# Tuning an antibody against an archaeal zinc finger protein

The target was a YgiT-type zinc finger protein from Candidatus Lokiarchaeota archaeon: MRELFVSCPTCGIKKPIMIPKEVFTKKECGSIKIHVPSGIVCSDHQFVVFIDQSGLVRGYEKIDLIMATPPQKENKKY

The starting binder was an antibody Fv: VH: QVQLQQSGAELVRPGTSVKMSCKAAGYTFTSYSIGWIKQRPGHGLEWIGDILPGNGLINYNEKFKVKATLTADTSSVTAYMQLSSLTSEDSAIYYCTREIALFFLYWGQGTLVTVSA VL: DIVMTQSPSSLAMSVGQKVTLSCKSSQSLYSIFIGINYLAWYQQKPGQSPKMLVYFASTRASGVPDRFIGSGSGTDFTLTISSVQAEDLADYFCQQSSLLPYTFGAGTKLELK

Computed backbone of the complex, before any changes:
Amino acid sequence: MRELFVSCPTCGIKKPIMIPKEVFTKKECGSIKIHVPSGIVCSDHQFVVFIDQSGLVRGYEKIDLIMATPPQKENKKY
Amino acid sequence: QVQLQQSGAELVRPGTSVKMSCKAAGYTFTSYSIGWIKQRPGHGLEWIGDILPGNGLINYNEKFKVKATLTADTSSVTAYMQLSSLTSEDSAIYYCTREIALFFLYWGQGTLVTVSA
Amino acid sequence: DIVMTQSPSSLAMSVGQKVTLSCKSSQSLYSIFIGINYLAWYQQKPGQSPKMLVYFASTRASGVPDRFIGSGSGTDFTLTISSVQAEDLADYFCQQSSLLPYTFGAGTKLELK
Repeated sequence: MRELFVSCPTCGIKKPIMIPKEVFTKKECGSIKIHVPSGIVCSDHQFVVFIDQSGLVRGYEKIDLIMATPPQKENKKY
Repeated sequence: QVQLQQSGAELVRPGTSVKMSCKAAGYTFTSYSIGWIKQRPGHGLEWIGDILPGNGLINYNEKFKVKATLTADTSSVTAYMQLSSLTSEDSAIYYCTREIALFFLYWGQGTLVTVSA
Repeated sequence: DIVMTQSPSSLAMSVGQKVTLSCKSSQSLYSIFIGINYLAWYQQKPGQSPKMLVYFASTRASGVPDRFIGSGSGTDFTLTISSVQAEDLADYFCQQSSLLPYTFGAGTKLELK
């Protein structure tokens, strides 16, 4: 597991999240997309974070509230 | 209201290039990726790649990395895809889509490209 | 790349019948970390852009009729149409977003008898 500091692109709340090291493939895609459901960083918003193979955050996508609340609201299973 | 308006059909010769556009409206252009999807008649759908406007973050399907070039212009709120060295295998409908949660909810109407000798 | 296999390739049905479409992936689409299956279903009618019916394997998109039911987890997914209507004649595609590149199944063509 590796710690990643992220910021909600909608409300600005910042929290660390833990991601599996297996997402870092070293040979594939130029960036890695991590879906962050509601309740992980902030209560209301989900988003996508872009990271490079070195683990540096490169950007964010918003997810409209039109998409249903993610099935998981608990943070216990990073 | 989210809208994606694509440029019109193209009839082009083999070996040339074509550049198509996808004009976005109704949302914050820099907050969502624009993806591109190829559909050949009688074939399935193939994801070409996507671009996050403003940041210039681009992901290509390796199959299309030499064929396709994705760009975006934030001032005109328009994404572009250029296809190079066209062959008959490039004859297809090409969709732009606004990606959300790693899926494709909003689609343009498609741009038909016909490569004919 | 994750290979998505749909079956059957085509199917002819009468209005009112129950239809079950299969989609199988070469790798699990379930994130144990997030608890979500990264699988969507799309409908495409002739001359139209695809329309998303289901995302996260089982969540119906807004405005999609209740007769469309997504289910399954891991590598085996189904789209069920509980009572087919004439307007349901279309091609149906599944798509995974667990791993780049995103990939689609080859589709199932649903025809009316």

Binder residues are marked HC (heavy chain) or LC (light chain), and unmarked residues belong to the target. Numbering runs sequentially along each chain, without an antibody scheme. All structures and binding outcomes here were computed, and none has experimental backing.

The site mixed charged and nonpolar surfaces. In the starting model, HC Asp50 and HC Glu99 formed salt bridges with target Lys33, while HC Arg98 paired with Asp64. Heavy-chain leucines covered Val48 and Phe50, and CDR-H3 rested against Ile63 and Met67. The light chain met His35 with aromatic rings and reached toward Pro20 and Pro37. A script chose the swaps, and each trial was compared with the current lead, the best design up to that point.

## CDR-H3 and the neighboring CDR-L1

In the first trial of the computational screen, HC L102T with LC G35L was predicted to weaken binding greatly. HC Leu102 had nestled against target Lys33 and Val48, while LC Gly35 only grazed Gln72. The variant could not be placed reliably, so its contacts were unknown. Threonine may have offered too little nonpolar surface, or the light-chain loop may have needed glycine's flexibility. The starting design remained the lead.

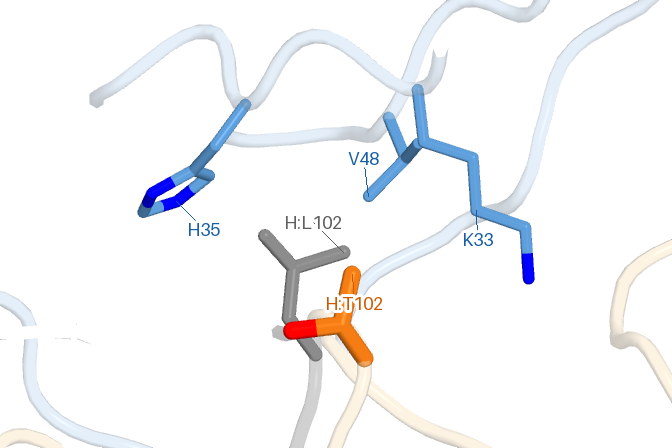
HC L102T beside target Lys33, His35 and Val48, with the old side chain in gray, the new one in orange and target residues in blue. Each close-up shows one of several predicted models, with close polar atoms joined by dashes; the discussion ignores those that don't recur across predictions.

Trial 2 modeled HC I100F with LC I34T, and the pair appeared to enhance binding. HC Ile100 had touched target Ile63, Asp64 and Met67. In a shifted pose, the phenylalanine lay against Ile63 and Ile66, plausible partners for a broad nonpolar ring. LC Thr34 kept the contact with Pro37, although LC Tyr55 let go of Met67 and Ala68, and HC Ser33 lost its backbone hydrogen bond to Glu61. Neither swap could be credited alone, and both were carried forward.

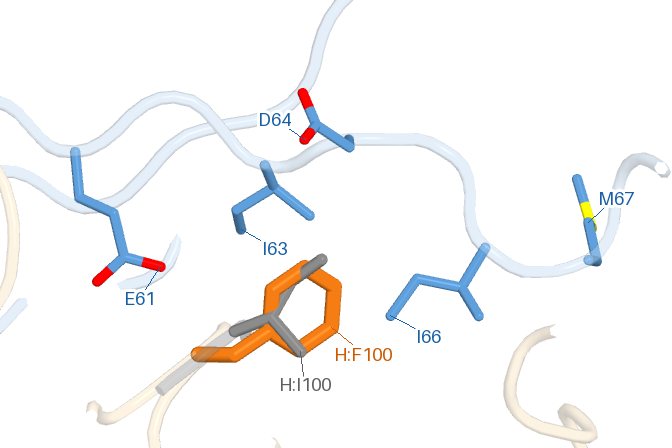
HC I100F among target Ile63, Asp64, Ile66 and Met67.

## Around target His35 and Glu61

Applied to the new lead, HC Y32D with LC F56Q yielded a looser predicted binder. HC Tyr32 had leaned on target Glu61 and hydrogen-bonded to the Lys62 backbone, whereas aspartate put a negative charge beside the glutamate. LC Gln56 kept little of the phenylalanine's contact with His35. Repulsion and lost ring packing probably outweighed the contacts gained elsewhere as the pose moved, and the pair was dropped.

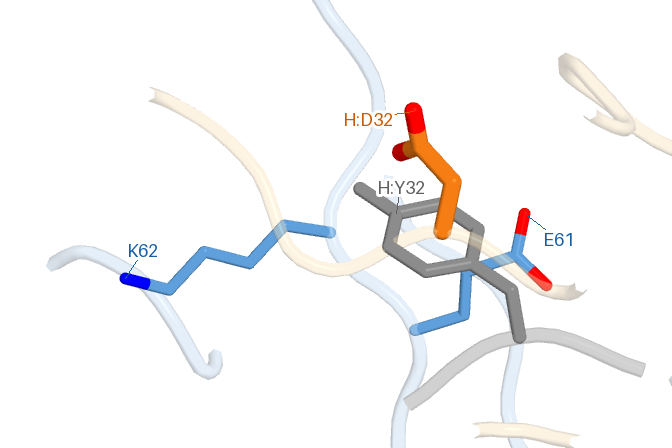
HC Y32D next to target Glu61 and Lys62.

Trial 4's swaps, LC Y38S and LC F56Y, underperformed the current lead by a wide margin in the predictions. LC Tyr38 had both pressed against target His35 and hydrogen-bonded to it, but the short serine made no lasting contact. LC Tyr56 preserved its predecessor's packing and added hydrogen bonds to His35 and Gln46. Those additions apparently could not replace the missing tyrosine, and neither swap was kept.

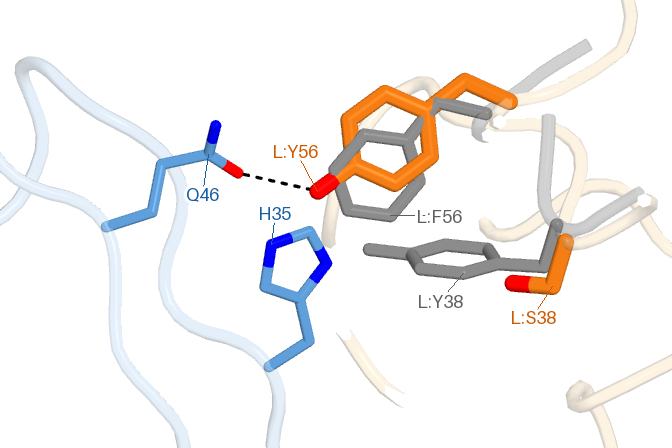
LC F56Y and LC Y38S around target His35 and Gln46.

Modeling suggested that, with HC L105A and LC I36L, the binder roughly retained its affinity. The alanine gave up most of the leucine's contact with target Ile66, while LC position 36 only brushed His35 and Pro37 with either side chain. As the pose shifted, HC Tyr106 gained a hydrogen bond to the Met67 backbone and HC Asn59 lost one to target Ser31. These changes may have balanced out, and the lead stayed as it was.

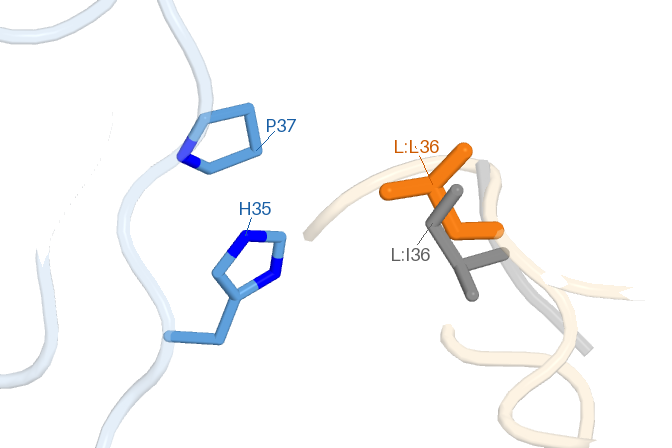
LC I36L near target His35 and Pro37.

The variant carrying HC Y32Q and HC A101F was expected to bind far more weakly than the current lead. Glutamine preserved the hydrogen bond to the target's Lys62 backbone but not the packing against Glu61. HC Phe101 reached beyond Ile63 to His35 and Gln46, yet lost the alanine's backbone hydrogen bond to Glu61, and HC Phe100 came away from Ile63. The added bulk may have pushed CDR-H3 out of position. Both swaps were discarded.

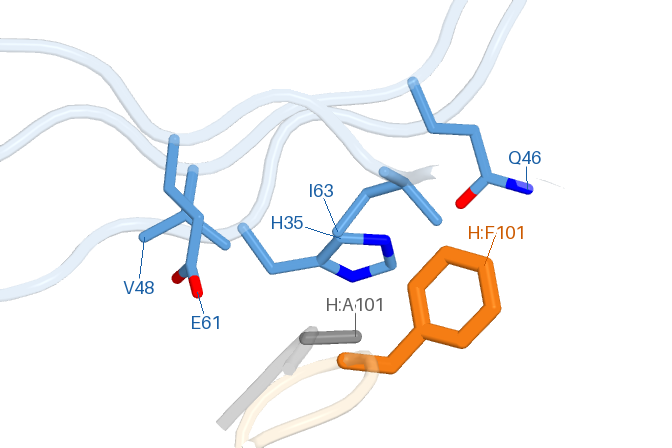
HC A101F with target His35, Gln46, Val48, Glu61 and Ile63.

## The strands bearing target Arg58, Phe50 and Lys33

In trial 7, HC S31H with HC N55Y was predicted to leave binding about unchanged. HC position 31 skimmed target Phe50, Tyr60 and Glu61 both before and after. HC Tyr55 traded the asparagine's hydrogen bonds with Arg58 for packing against it, and nearby CDR-H2 residues picked up contacts with target Asp52 and Ser31. The exchange seemed roughly even and was not adopted.

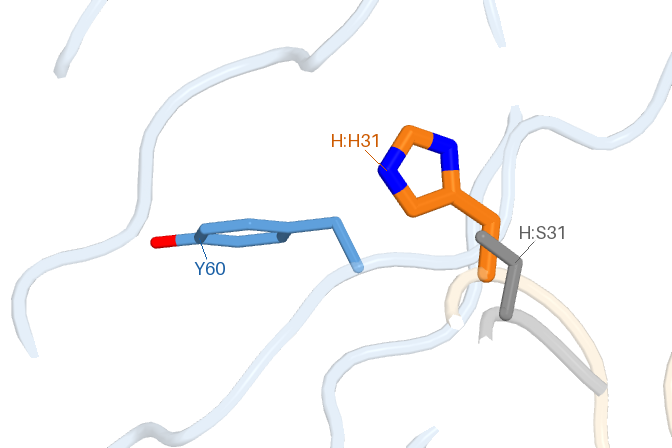
HC S31H beside target Tyr60.

Modeled next were HC S33N and LC Y102F, which appeared to impair binding severely. HC Ser33 had scarcely reached target Phe50, whereas asparagine contacted it and Glu61, hydrogen-bonding to the latter. Removing the hydroxyl of LC Tyr102 removed its hydrogen bond to Lys33. The pose also moved, perhaps to accommodate the asparagine, but the contacts did not explain so large a drop. The lead stood.

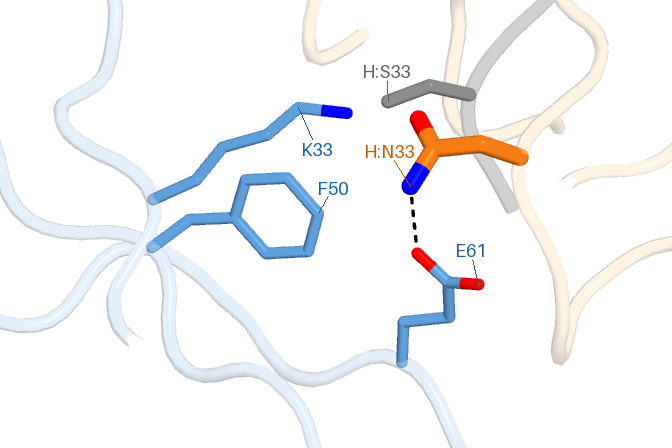
HC S33N with target Lys33, Phe50 and Glu61.

Introducing LC F33W and LC Y102R gave a much looser binder in the model. LC Phe33 had touched target Met1 and Pro20, while tryptophan spread across Ile17 through Pro20 and Ile34, hydrogen-bonding to the Met18 backbone. LC Arg102, however, replaced a hydrogen bond to Lys33 with a nearby positive charge. Repulsion was a likely culprit, which left the tryptophan's own value unknown. Neither swap was retained.

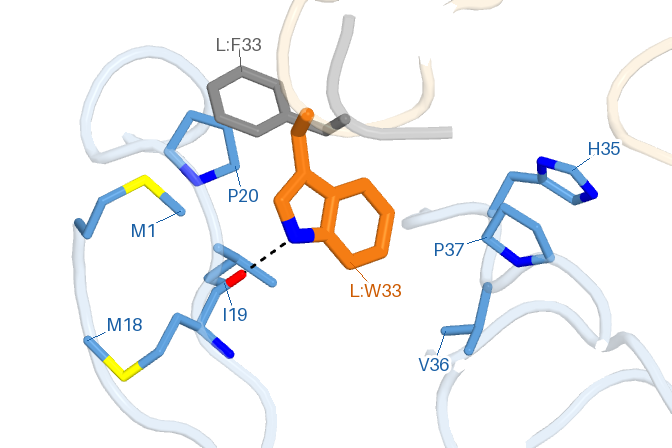
LC F33W near target Met1, Met18, Ile19, Pro20 and Pro37.

## The target's Ile63 to Met67 loop, and CDR-L3

Trial 10 combined HC L105I with LC Y102N and roughly matched the current lead in predicted binding. Isoleucine loosened the contact with target Ile66, and the asparagine found no stable partner, leaving Lys33 without the tyrosine's hydrogen bond. That bond therefore seemed dispensable, at least in this shifted pose, and its loss alone was unlikely to explain the previous two trials. The lead did not change.

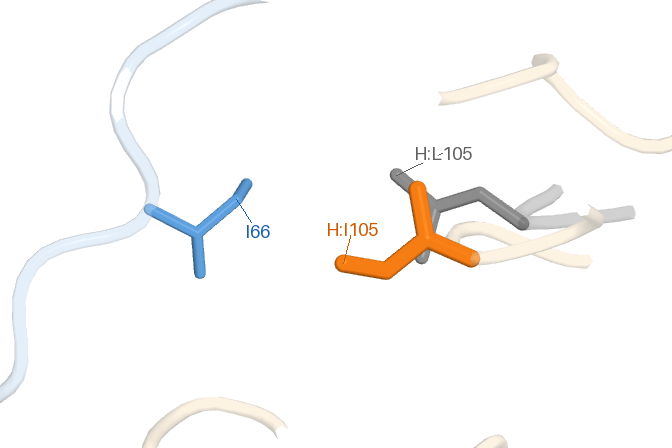
HC L105I next to target Ile66.

With LC Y55F and LC Y102F, modeling suggested that the binder lost affinity. Each swap removed a hydroxyl. The framework residue LC Phe55 drew back from target Ile66, and LC Phe102 stayed at the edge of Lys33 without bonding to it. Since asparagine had been tolerated at LC position 102, the cost may have come from a wholly nonpolar ring beside a charge, or from the change at LC position 55. The pair was set aside.

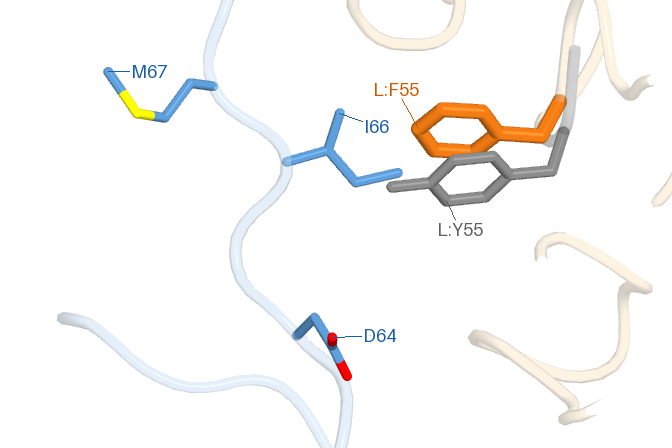
LC Y55F near target Asp64, Ile66 and Met67.

The HC F100R and LC Y38H variant was expected to show weaker binding than the current lead. Arginine exchanged the ring's contacts with target Ile63 and Ile66 for a salt bridge and backbone hydrogen bond to Asp64, plus contact with Met67. LC His38 still lay against His35 but no longer hydrogen-bonded to it. Either loss could have mattered, as surface salt bridges often barely repay the cost of shedding water. The lead was kept.

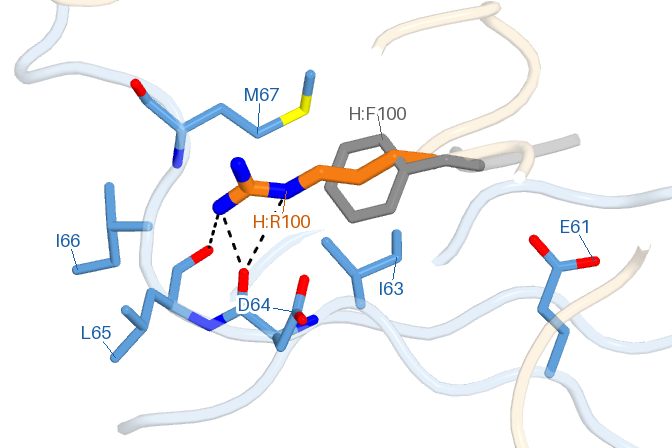
HC F100R along target Glu61 and Ile63 through Met67.

## The surroundings of target Lys33, Ser31 and Tyr60

In trial 13, the screen predicted that HC E99A with LC I32S would strengthen binding. HC Glu99 had formed a salt bridge with target Lys33, whereas alanine merely grazed Glu61. LC position 32 had no consistent target contact in either form. HC Ser33 regained its backbone hydrogen bond to Glu61, while HC Asn59 lost a bond to target Ser31. The glutamate had sat near Glu61 in the starting model, so relief of repulsion was one possible explanation, though the swaps were never separated. Both entered the lead.

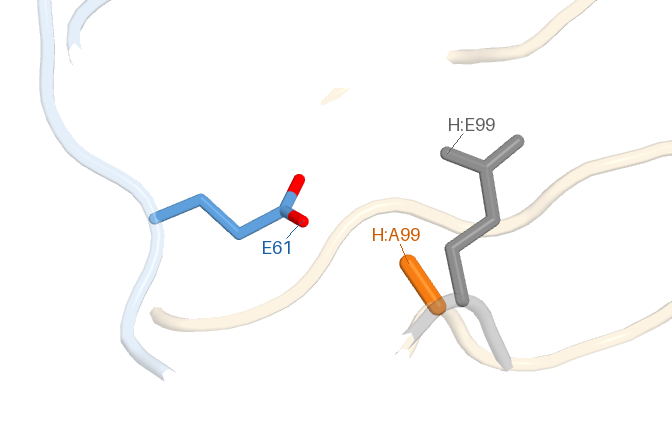
HC E99A beside target Glu61, with the old binder laid onto the new pose.

Trial 14 modeled HC N55Y with LC L100Q, which appeared to enhance binding. Both original side chains had only skirted the target in this lead. The tyrosine now rested on target Gly59 and Tyr60, and the glutamine hydrogen-bonded to the backbone of target Ser31, something a leucine side chain cannot do. LC Phe33 gained contact with target Ile34, while LC Tyr102 lost its bond to Lys33. HC N55Y had been part of a neutral pair on an earlier lead, so its share was uncertain. Both swaps were carried forward.

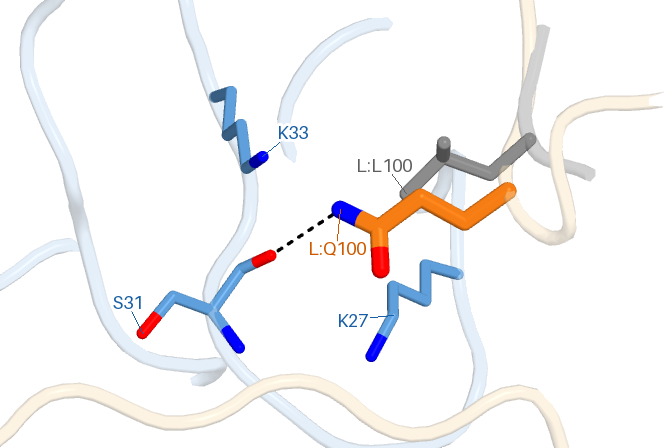
LC L100Q with target Lys27, Ser31 and Lys33.

## Between target His35 and Met67

Applied to this lead, LC Y38W and LC Y55W yielded a looser predicted binder. LC Trp38 still covered target His35 but lacked the tyrosine's hydrogen bond, and LC Trp55 extended the Met67 contact to Ala68. CDR-L1 slid from target Ile34 and Pro37 toward Lys77 and Tyr78, suggesting that the larger rings did not fit the existing arrangement. The swaps were dropped.

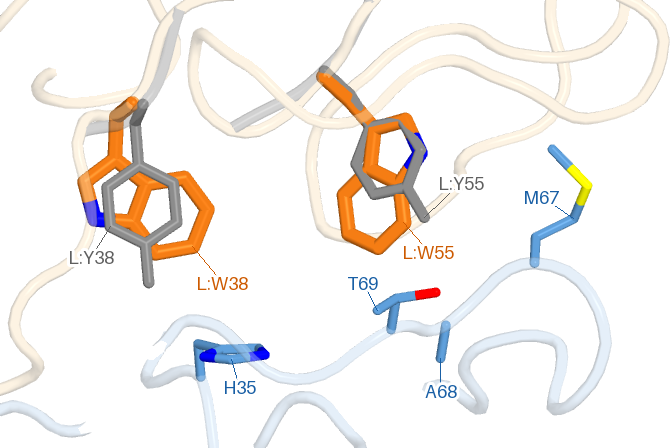
LC Y55W and LC Y38W near target His35, Met67, Ala68 and Thr69, with the old binder laid onto the new pose.

The pairing of HC A101V and LC Y55V underperformed the current lead in predicted binding. HC Val101 added target His35 to the alanine's contact with Ile63, but LC Val55 lost hold of Met67. The pose moved, breaking the hydrogen bonds from the HC Ser33 backbone to Glu61 and from LC Gln100 to target Ser31. Crowding at one position, a gap at the other, or both could have been responsible. Neither swap was kept.

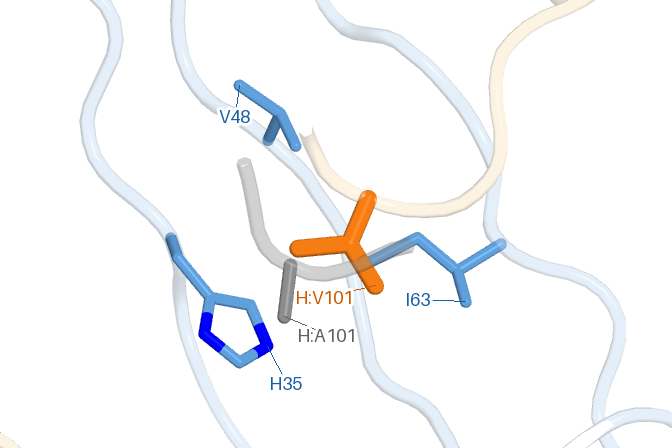
HC A101V among target His35, Val48 and Ile63.

## The whole interface

The best design came from trial 14 and was predicted to bind far better than the start, with a confidently modeled interface. It carried HC N55Y, E99A and I100F, together with LC I32S, I34T and L100Q.

Its sequence was: VH: QVQLQQSGAELVRPGTSVKMSCKAAGYTFTSYSIGWIKQRPGHGLEWIGDILPGYGLINYNEKFKVKATLTADTSSVTAYMQLSSLTSEDSAIYYCTRAFALFFLYWGQGTLVTVSA VL: DIVMTQSPSSLAMSVGQKVTLSCKSSQSLYSSFTGINYLAWYQQKPGQSPKMLVYFASTRASGVPDRFIGSGSGTDFTLTISSVQAEDLADYFCQQSSLQPYTFGAGTKLELK

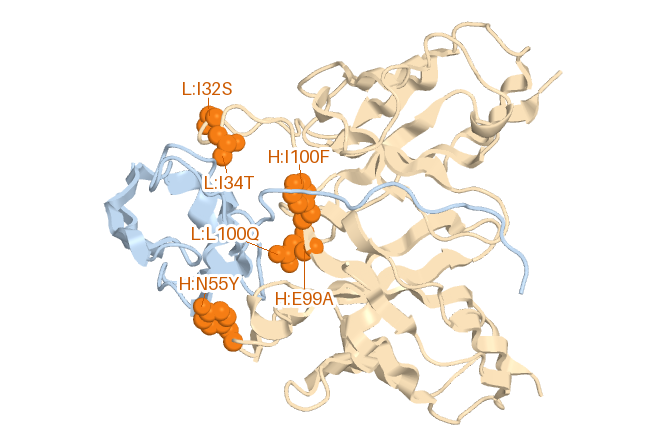
The final complex, with the target in pale blue, the binder in pale orange and side chains that differ from the start as orange spheres.

The predictions favored nonpolar cover for the target's hydrophobic patches: HC Phe100 against Ile63 and Met67, a small HC Ala101 beside it, HC Leu102 on Val48, and HC Leu52 and HC Leu57 over Phe50. They also favored tyrosine at LC position 38, offering His35 both a ring and a hydrogen bond, with LC Phe56 alongside and LC Tyr55 on Met67.

Polar partners framed this core. HC Asp50 paired with Lys33 and HC Arg98 with Asp64, while CDR-H1 hydrogen-bonded to Glu61 and Lys62 on either side of HC Tyr32. At the edges, the favored design placed HC Tyr55 on Tyr60 and LC Gln100 against the backbone of target Ser31.

The predictions disfavored pairs that put an acid near Glu61 or a base near Lys33, enlarged HC Ala101, shrank HC Leu102, or replaced HC Tyr32, LC Tyr38 or LC Tyr55. Because swaps always came in pairs, these single-position preferences remain inferences. Extra contacts alone were a poor guide, as several variants reached new parts of the target and still lost predicted affinity.